The binder in this study covers a face of β-strands on its target, together with neighbouring loops and a helical patch. The target is a RusA family crossover junction endodeoxyribonuclease from a Candidatus Bathyarchaeota archaeon, and the binder is a 66-residue miniprotein with two helices joined by a loop. Every structure and outcome here is a computed prediction, not a laboratory measurement.

Target sequence: MARLTTGPSSAPDARRYCVMLSSLKNVLCPLSIASLFMTLNPVSPVVMALRQVKFSVIGQPVPKSRPRVVTKGKRTFAYTPKRVKEWENHIKEEAKKHFERPFDWPVVVSLVFLMPRPKSRRLDYWVTTTPDLDNLEKSVLDAMNEVAYTDDRLVVAKSSFKRYVQGEEPGVQIVVTALKDQRSLTEYDK

Starting binder: DLEKEAIALIGKIVFIKHYLEWNPEPKPGPGAGSRWARQKRAPRKMFKKRLPEAEAELAEVLRQMQ

Here is the predicted structure of the unmutated complex.
Amino acid sequence: MARLTTGPSSAPDARRYCVMLSSLKNVLCPLSIASLFMTLNPVSPVVMALRQVKFSVIGQPVPKSRPRVVTKGKRTFAYTPKRVKEWENHIKEEAKKHFERPFDWPVVVSLVFLMPRPKSRRLDYWVTTTPDLDNLEKSVLDAMNEVAYTDDRLVVAKSSFKRYVQGEEPGVQIVVTALKDQRSLTEYDK
Amino acid sequence: DLEKEAIALIGKIVFIKHYLEWNPEPKPGPGAGSRWARQKRAPRKMFKKRLPEAEAELAEVLRQMQ
């Protein structure tokens, strides 16, 4: 059951629930985001009302580099290396266990990469070497296409972090959050 | 624009909560003073401070959208 707050109306009461939808109907965006912001207290309760899917995938994360434009003379072509395909398939198969159907609504994605620790870095937590964080993101986001979301254009914001493991398996921790009220989504569970 | 800011703040808040939940404090005991443990505590300390700030920023953005 969603949290209920008592009628907030001023800045000191910003933590209280405010239920007002009408003033921002469809003025600023195609609706459900504005509608969501207007029906709930805007701080922690807004985020808690959103549908989230949380899971992790064990395995050494594999980056997906951008395709190179030129190979010989003026010809270019793109391909996906076997290691990248295998990693993406692994992510896809694990993600399928957590999504009955893809989100068809804007989502926010949060990723934490747990990287294998080389001997030269036995005391380090932060990963300041390759692979680049954006390349690690790309393999995971591409793999979740048509599984976590119907189209990766629906990913409207993302955040990620990479760190070394200690006493744990390498992998990626994933949270996909739909920018839609959980109560609206329950109608589709039937 | 305000919608873009709200979405970015939601993304930040979701990430911070995710990180703090799934990457807990280093355990007490041997190695608690190690560089690894200190480096793990630093982003946690930063995120713990940033979370209420980001939530306040989101509240203000949402208020302005009304």
């Amino acid at each position: 059951m969603a949290r209920l707050t008592t009628g907030p109306s001023s800045a000191p009461d910003a933590r209280r629930y405010c239920v007002m939808l009408s003033s921002l109907k469809n003025v600023l965006c195609p609706l459900s985001i504005a509608s969501l912001f207007m029906t709930l207290n805007p701080v922690s309760p807004v985020v808690m009302a959103l549908r989230q899917v949380k899971f992790s995938v064990i395995g050494q994360p594999v980056p997906k580099s951008r395709p190179r434009v030129v190979t010989k003379g003026k010809r270019t072509f793109a391909y996906t290396p076997k290691r990248v395909k295998e990693w993406e398939n692994h992510i896809k198969e694990e993600a399928k266990k957590h999504f009955e159907r893809p989100f068809d609504w804007p989502v926010v994605v949060s990723l934490v990469f747990l990287m294998p620790r080389p001997k030269s870095r036995r005391l380090d937590y932060w990963v300041t070497t390759t692979p680049d964080l954006d390349n690690l993101e790309k393999s995971v986001l591409d793999a979740m296409n048509e599984v976590a979301y119907t189209d990766d254009r629906l990913v409207v914001a993302k955040s990620s972090f990479k760190r070394y493991v200690q006493g744990e398996e390498p992998g990626v921790q994933i949270v996909v959050t739909a920018l839609k009220d959980q109560r609206s989504l329950t109608e589709y569970d039937k | 624009d305000l919608e873009k800011e709200a979405i970015a703040l939601i993304g930040k808040i979701v990430f911070i909560k995710h990180y703090l939940e799934w990457n807990p404090e280093p355990k007490p005991g041997p190695g608690a003073g190690s560089r690894w443990a200190r480096q793990k505590r630093a982003p946690r300390k930063m995120f713990k401070k940033r979370l209420p700030e980001a939530e306040a920023e989101l509240a203000e953005v949402l208020r302005q959208m009304q």

At the start, the binder's first helix sets Phe15, His18 and Trp22 against the strands, while its second helix meets the target loop around Tyr125. Each step edits the parent sequence, meaning the best design so far, and is judged against it.

Problem: Does A6I with F15L compromise recognition of the target?

Solution: Yes, predicted recognition is severely compromised. In the parent sequence, Ala6 has no lasting contact, while Phe15 rests on target Ser110, Ser159, Ser160 and Phe161. The variant cannot be placed reliably. Losing the broad ring is a plausible cause, though the edits are not tested separately. Neither is kept.

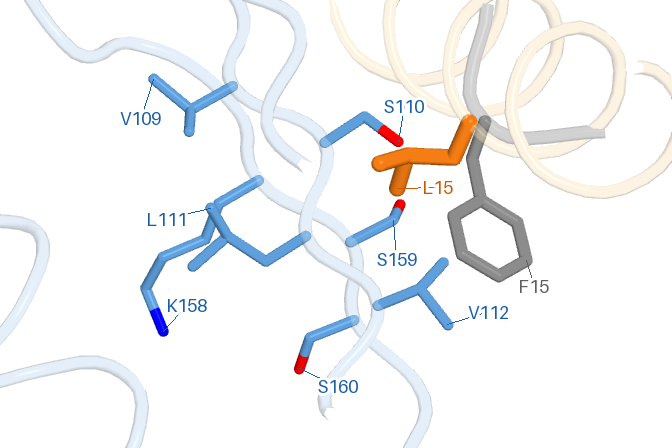
F15L, overlaid on the earlier pose near target Ser110, Ser159 and Ser160, with the old side chain gray, the new one orange and target residues blue. Dashes in these pictures mark polar contacts in a single prediction; the description keeps to bonds found in a majority of the models.

Problem: After Q39Y and Q66S, how well does this binder bind?

Solution: Less well than before, by prediction. In the second helix, Tyr39 lies against target Tyr125 as Gln39 does, and binder position 66 stays uninvolved. However, the binder shifts, losing the hydrogen bond from its Tyr19 to target Tyr125 and the salt bridge from its Arg35 to target Asp124. The bulkier ring may force that movement. The parent sequence stands.

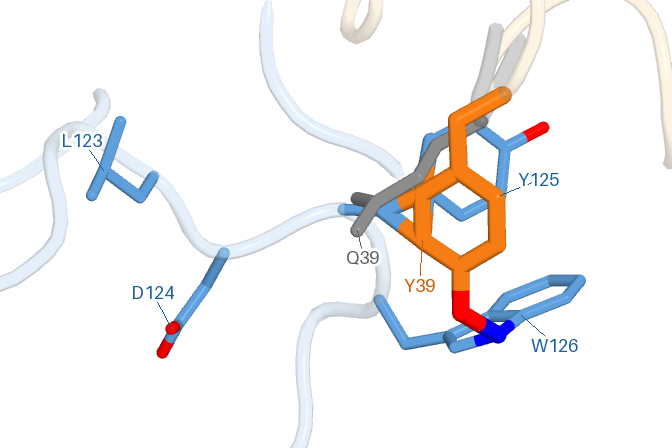
Q39Y beside target Leu123, Asp124, Tyr125 and Trp126.

Problem: Pick the word for the binding of the K40A and A59E variant: stronger or weaker?

Solution: Stronger, by a large predicted margin. Both edits lie in the second helix. Ala40 keeps the contact that lysine makes with target Tyr125, and Glu59 grazes target Leu31 and Met38 where alanine grazes Val43. The binder shifts and sheds some packing elsewhere, so the contacts do not explain the gain. Both edits enter the parent sequence.

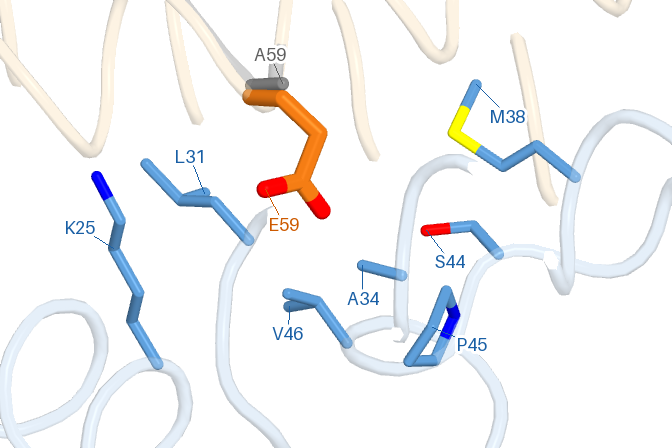
A59E near target Leu31 and Met38, with the old binder overlaid on the new pose.

Problem: Would you expect G11V with K27Y to loosen this binder's hold on the target?

Solution: Yes, the modelled hold loosens greatly. In the first helix, Val11 presses on target Val108, which glycine only skims, while Tyr27 in the binder's loop gains a faint contact with target Gln166. Binder Ile7 and Ile10 leave target Leu179, and binder Phe15 slides off target Ser110. Valine may be too large for the gap between helix and strand. Both edits are dropped.

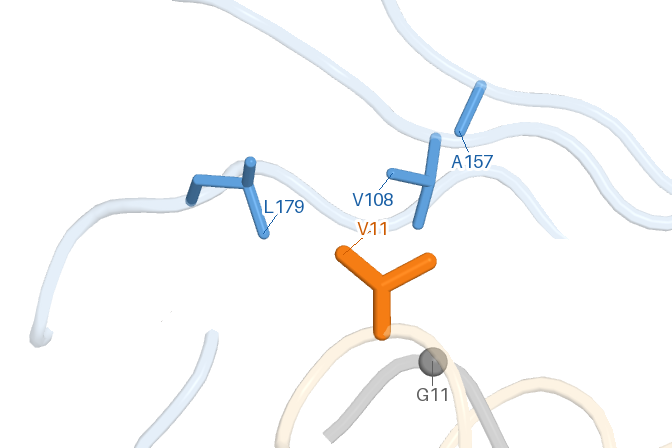
G11V near target Val108, Ala157 and Leu179.

Problem: Is it true that I13V with E55Q would leave binding unaffected?

Solution: Yes, predicted binding is essentially unaffected. The smaller Val13 still reaches target Val47 from the first helix. In the second, Gln55 gives up the contact that glutamate has with target Ser44, apparently at little cost. The parent sequence is unchanged.

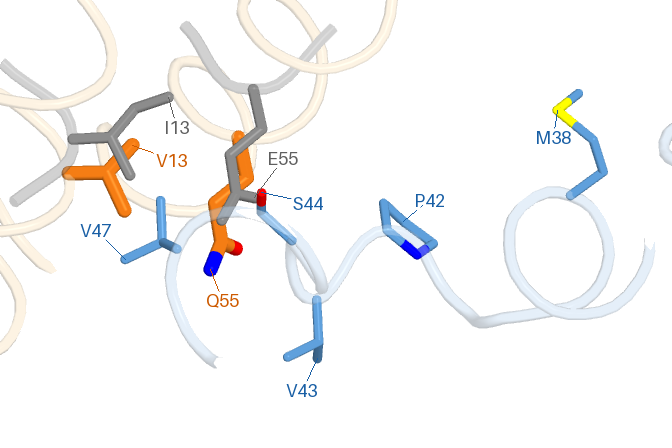
E55Q and I13V near target Val43, Ser44 and Val47.

Problem: Does L58P compromise recognition of the target?

Solution: Yes, computed recognition suffers badly. Binder Leu58 sits against target Val46, whereas the proline variant has no dependable placement. Proline lacks the backbone amide hydrogen that a helix needs, so it probably distorts the second helix as well as removing a hydrophobic contact. Leu58 stays.

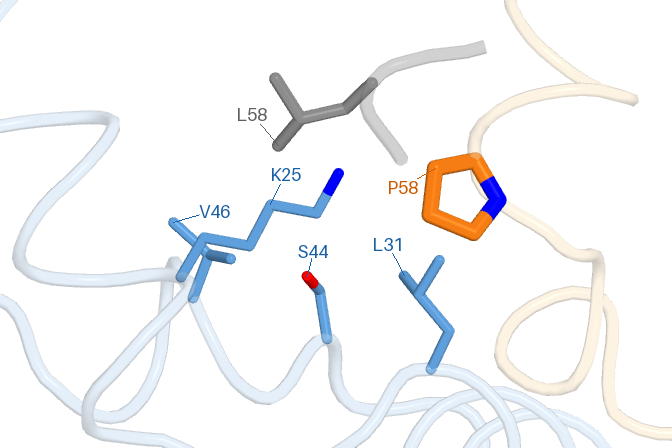
L58P, overlaid on the earlier pose near target Ser44 and Val46.

Problem: After F15I and E59D, how well does this binder bind?

Solution: It is predicted to bind far less well. Binder Phe15 spans target Ser110, Val112, Ser159, Ser160 and Phe161, but Ile15 reaches only Ser159. Binder Asp59 forms a salt bridge with target Lys25, replacing glutamate's glancing contacts. As in the first step, the missing ring is the likelier culprit, though it is not isolated. Neither edit is kept.

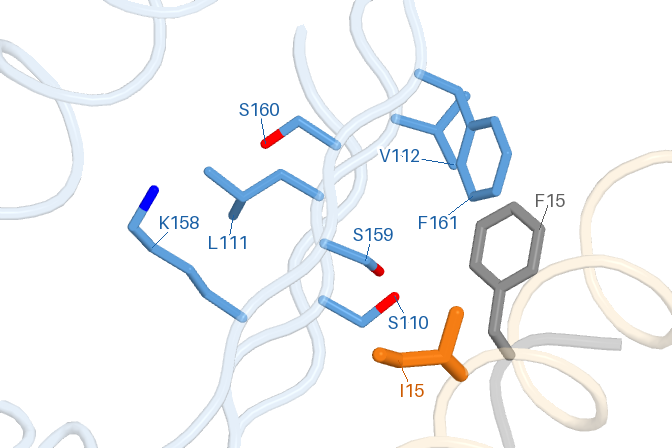
F15I against target Ser110, Val112, Ser159 and Phe161.

Problem: With I10F and R35S, is binding stronger or weaker?

Solution: Neither; the predictions are about equal. Binder Ile10 touches target Leu179, and Phe10 adds target Leu36, Thr39, Leu40, Leu50 and Thr177. Meanwhile, binder Ser35 loses arginine's salt bridge to target Asp124. A gain and a loss may cancel, or both may matter little. The parent sequence stands.

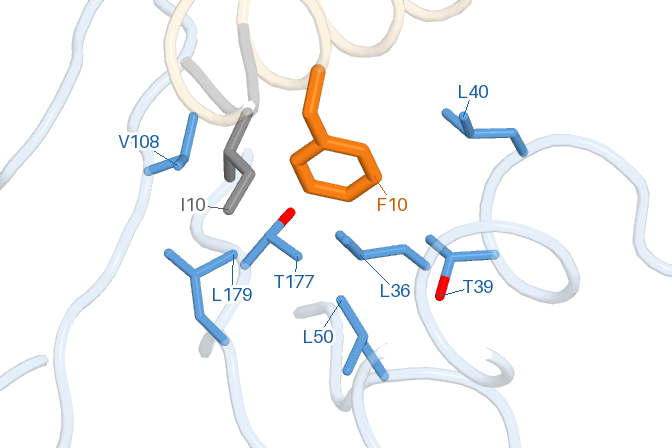
I10F among target Leu36, Leu40, Leu50 and Leu179.

Problem: Would you expect H18F with W22N to loosen the binder's hold?

Solution: Yes, it loosens sharply in the model. Binder Phe18 still lies on target Gln173 and Val175, but cannot make histidine's hydrogen bond to target Ser110. Binder Asn22 has a backbone hydrogen bond to target Gln173, but lacks tryptophan's packing against target Lys54 and Phe55. Either loss could be responsible, and both edits are discarded.

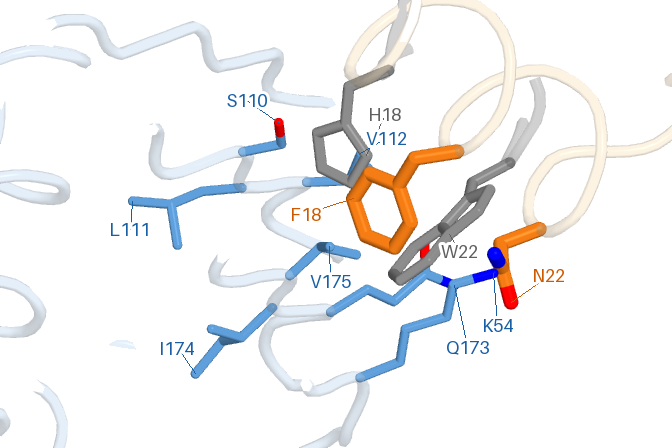
H18F and W22N near target Lys54, Ser110, Gln173 and Val175.

Problem: Is it true that N23Q would leave binding unaffected?

Solution: No, binding is expected to rise. In the binder's loop, Gln23 keeps asparagine's hydrogen bonds to target Arg163 and Gln173 and adds packing against target Val112 and Phe161. Binder His18 also gains a hydrogen bond to target Gln173. The extra methylene seems to supply reach and surface while preserving the amide. N23Q joins the parent sequence.

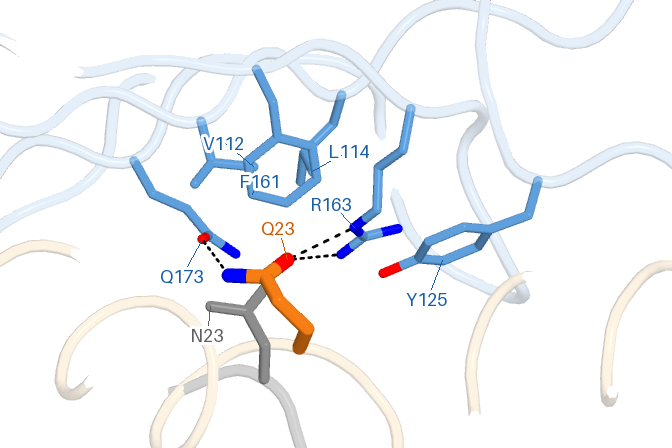
N23Q near target Val112, Phe161, Arg163 and Gln173.

Problem: Does F15Y compromise recognition of the target?

Solution: No, predicted recognition is about the same. Binder Tyr15 loses target Ser160 but stays on Ser159 and Phe161. Set beside the leucine and isoleucine variants, this suggests that the strand surface suits a flat ring, with little to gain from a hydroxyl. Phe15 is retained.

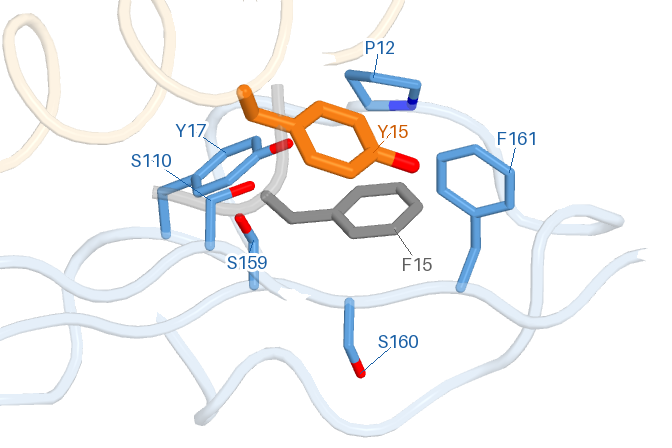
F15Y beside target Ser159, Ser160 and Phe161.

Problem: After W36Y, how well does this binder bind?

Solution: About as well as before, the model suggests. In the second helix, Tyr36 preserves tryptophan's backbone pairing with target Leu123 and its contacts with target Tyr125 and Gln166. It adds packing and a hydrogen bond to the backbone of target Tyr164, but binder Gln23 and Pro24 lose packing, perhaps offsetting this. The parent sequence keeps Trp36 at this step.

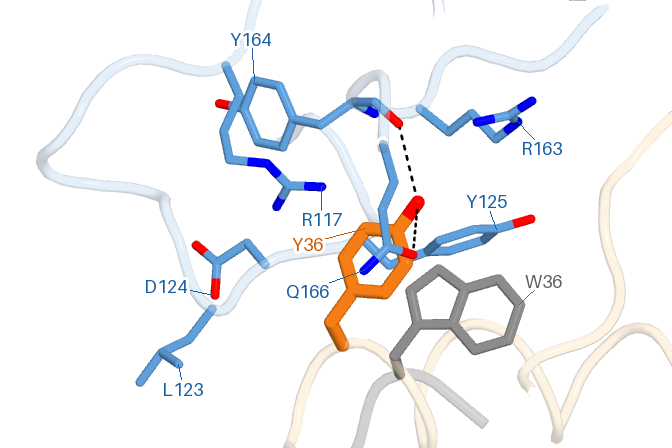
W36Y among target Leu123, Tyr125, Tyr164 and Gln166.

Problem: Pick the word for the G33S variant's binding: stronger or weaker?

Solution: Neither; computed binding is about equal. Neither glycine nor serine makes a lasting target contact from this spot in the binder's loop. As the pose shifts, the loop gains contacts with target Tyr125 and Gln166 while binder Arg35 and Trp36 lose polar ones, possibly an even trade. Gly33 stays.

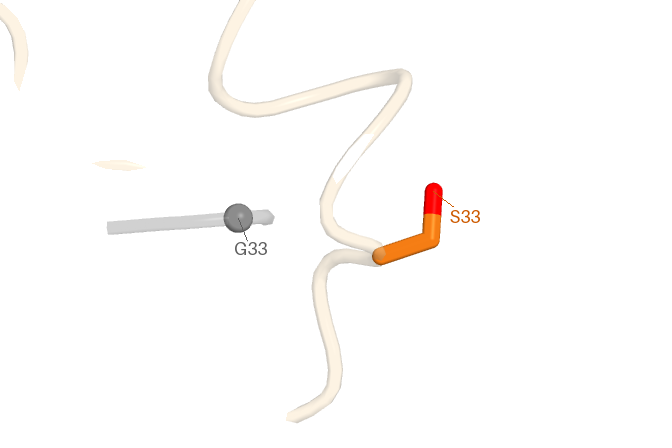
G33S, with the old binder overlaid on the new pose and no target residue near enough to draw.

Problem: Would you expect W36Y with P43Q to loosen the binder's hold?

Solution: No, the predicted hold tightens. Binder Pro43 only leans on target Trp126, whereas Gln43 hydrogen-bonds to it and lies against target Tyr125 and Phe161. Binder Tyr36 trades tryptophan's hydrogen bond to target Gln166 for bonds to Arg163 and the Tyr164 backbone. Since W36Y alone changes little, P43Q appears to make the difference, by itself or together with the tyrosine. Removing proline may also steady the second helix. Both edits are carried forward.

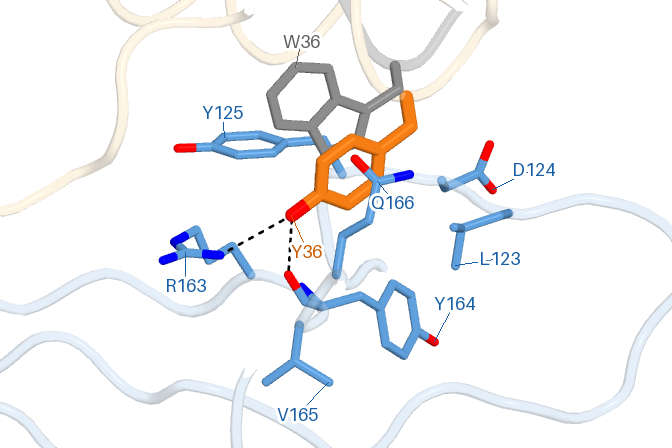
W36Y near target Leu123, Tyr125, Arg163 and Tyr164.

Problem: Is it true that A40G with L62F would leave binding unaffected?

Solution: Yes, modelled binding hardly moves. In the second helix, Gly40 only brushes target Tyr125, where alanine sits firmly, and Phe62 skims target Val46 just as leucine does. Neither side chain seems central to the interface, and neither edit is adopted.

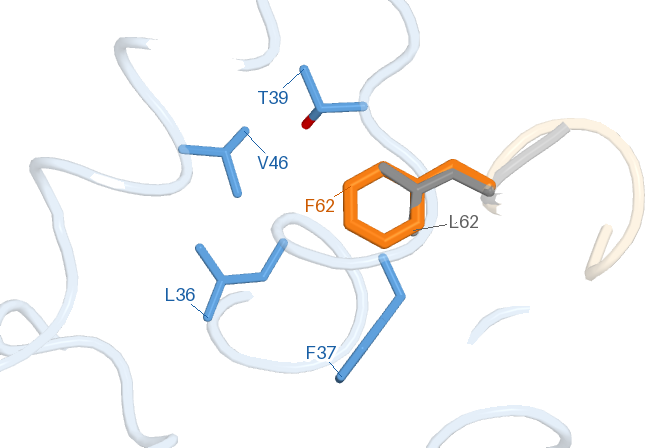
L62F near target Phe37 and Val46, with the old binder overlaid on the new pose.

Problem: Does E59Q compromise recognition of the target?

Solution: No, recognition is predicted to be essentially unaffected. Binder Gln59 hydrogen-bonds to the backbone of target Pro42, which glutamate scarcely reaches. A negative charge therefore seems unnecessary here. The parent sequence keeps Glu59.

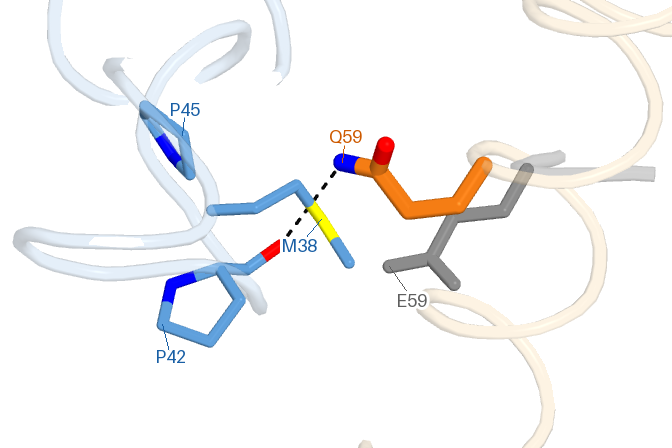
E59Q near target Met38, Pro42 and Pro45.

The best design overall carries N23Q, W36Y, K40A, P43Q and A59E. It is predicted to bind far better than the starting binder, and its interface is modelled with confidence.

Final binder: DLEKEAIALIGKIVFIKHYLEWQPEPKPGPGAGSRYARQARAQRKMFKKRLPEAEAELEEVLRQMQ

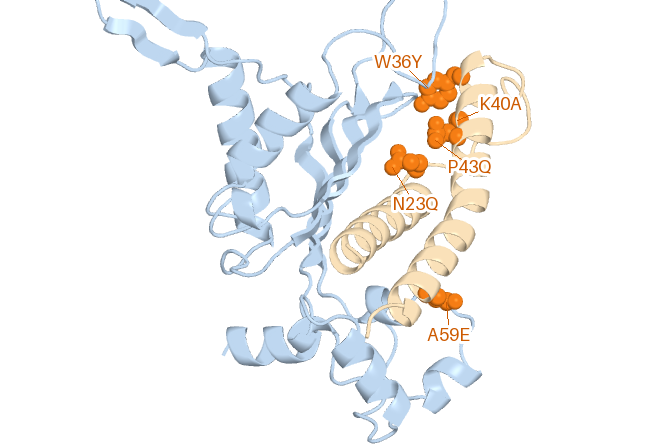
The final complex, with the target pale blue, the binder pale orange and side chains that differ from the start as orange spheres.

Against this target's strands, the predictions favor an aromatic ring at binder position 15, over target Ser159 and Phe161. They also favor keeping binder His18 and Trp22, tested only as a pair, and placing glutamine at 23 to reach target Arg163 and Gln173. Along the target loop from Leu123 to Trp126, the preferred binder has an aromatic residue at 36 and glutamines at 39 and 43. Binder Ala40 and Glu59 help as a pair, although glycine and glutamine, respectively, are tolerated there.

The predictions argue against proline at binder position 58 and, less certainly because the edits come in pairs, against aliphatic side chains at 15 and added bulk at 11 or 39. Extra contacts alone are no guarantee of improvement: the favored designs keep rings on the strands and give polar side chains enough reach to both pack and hydrogen-bond.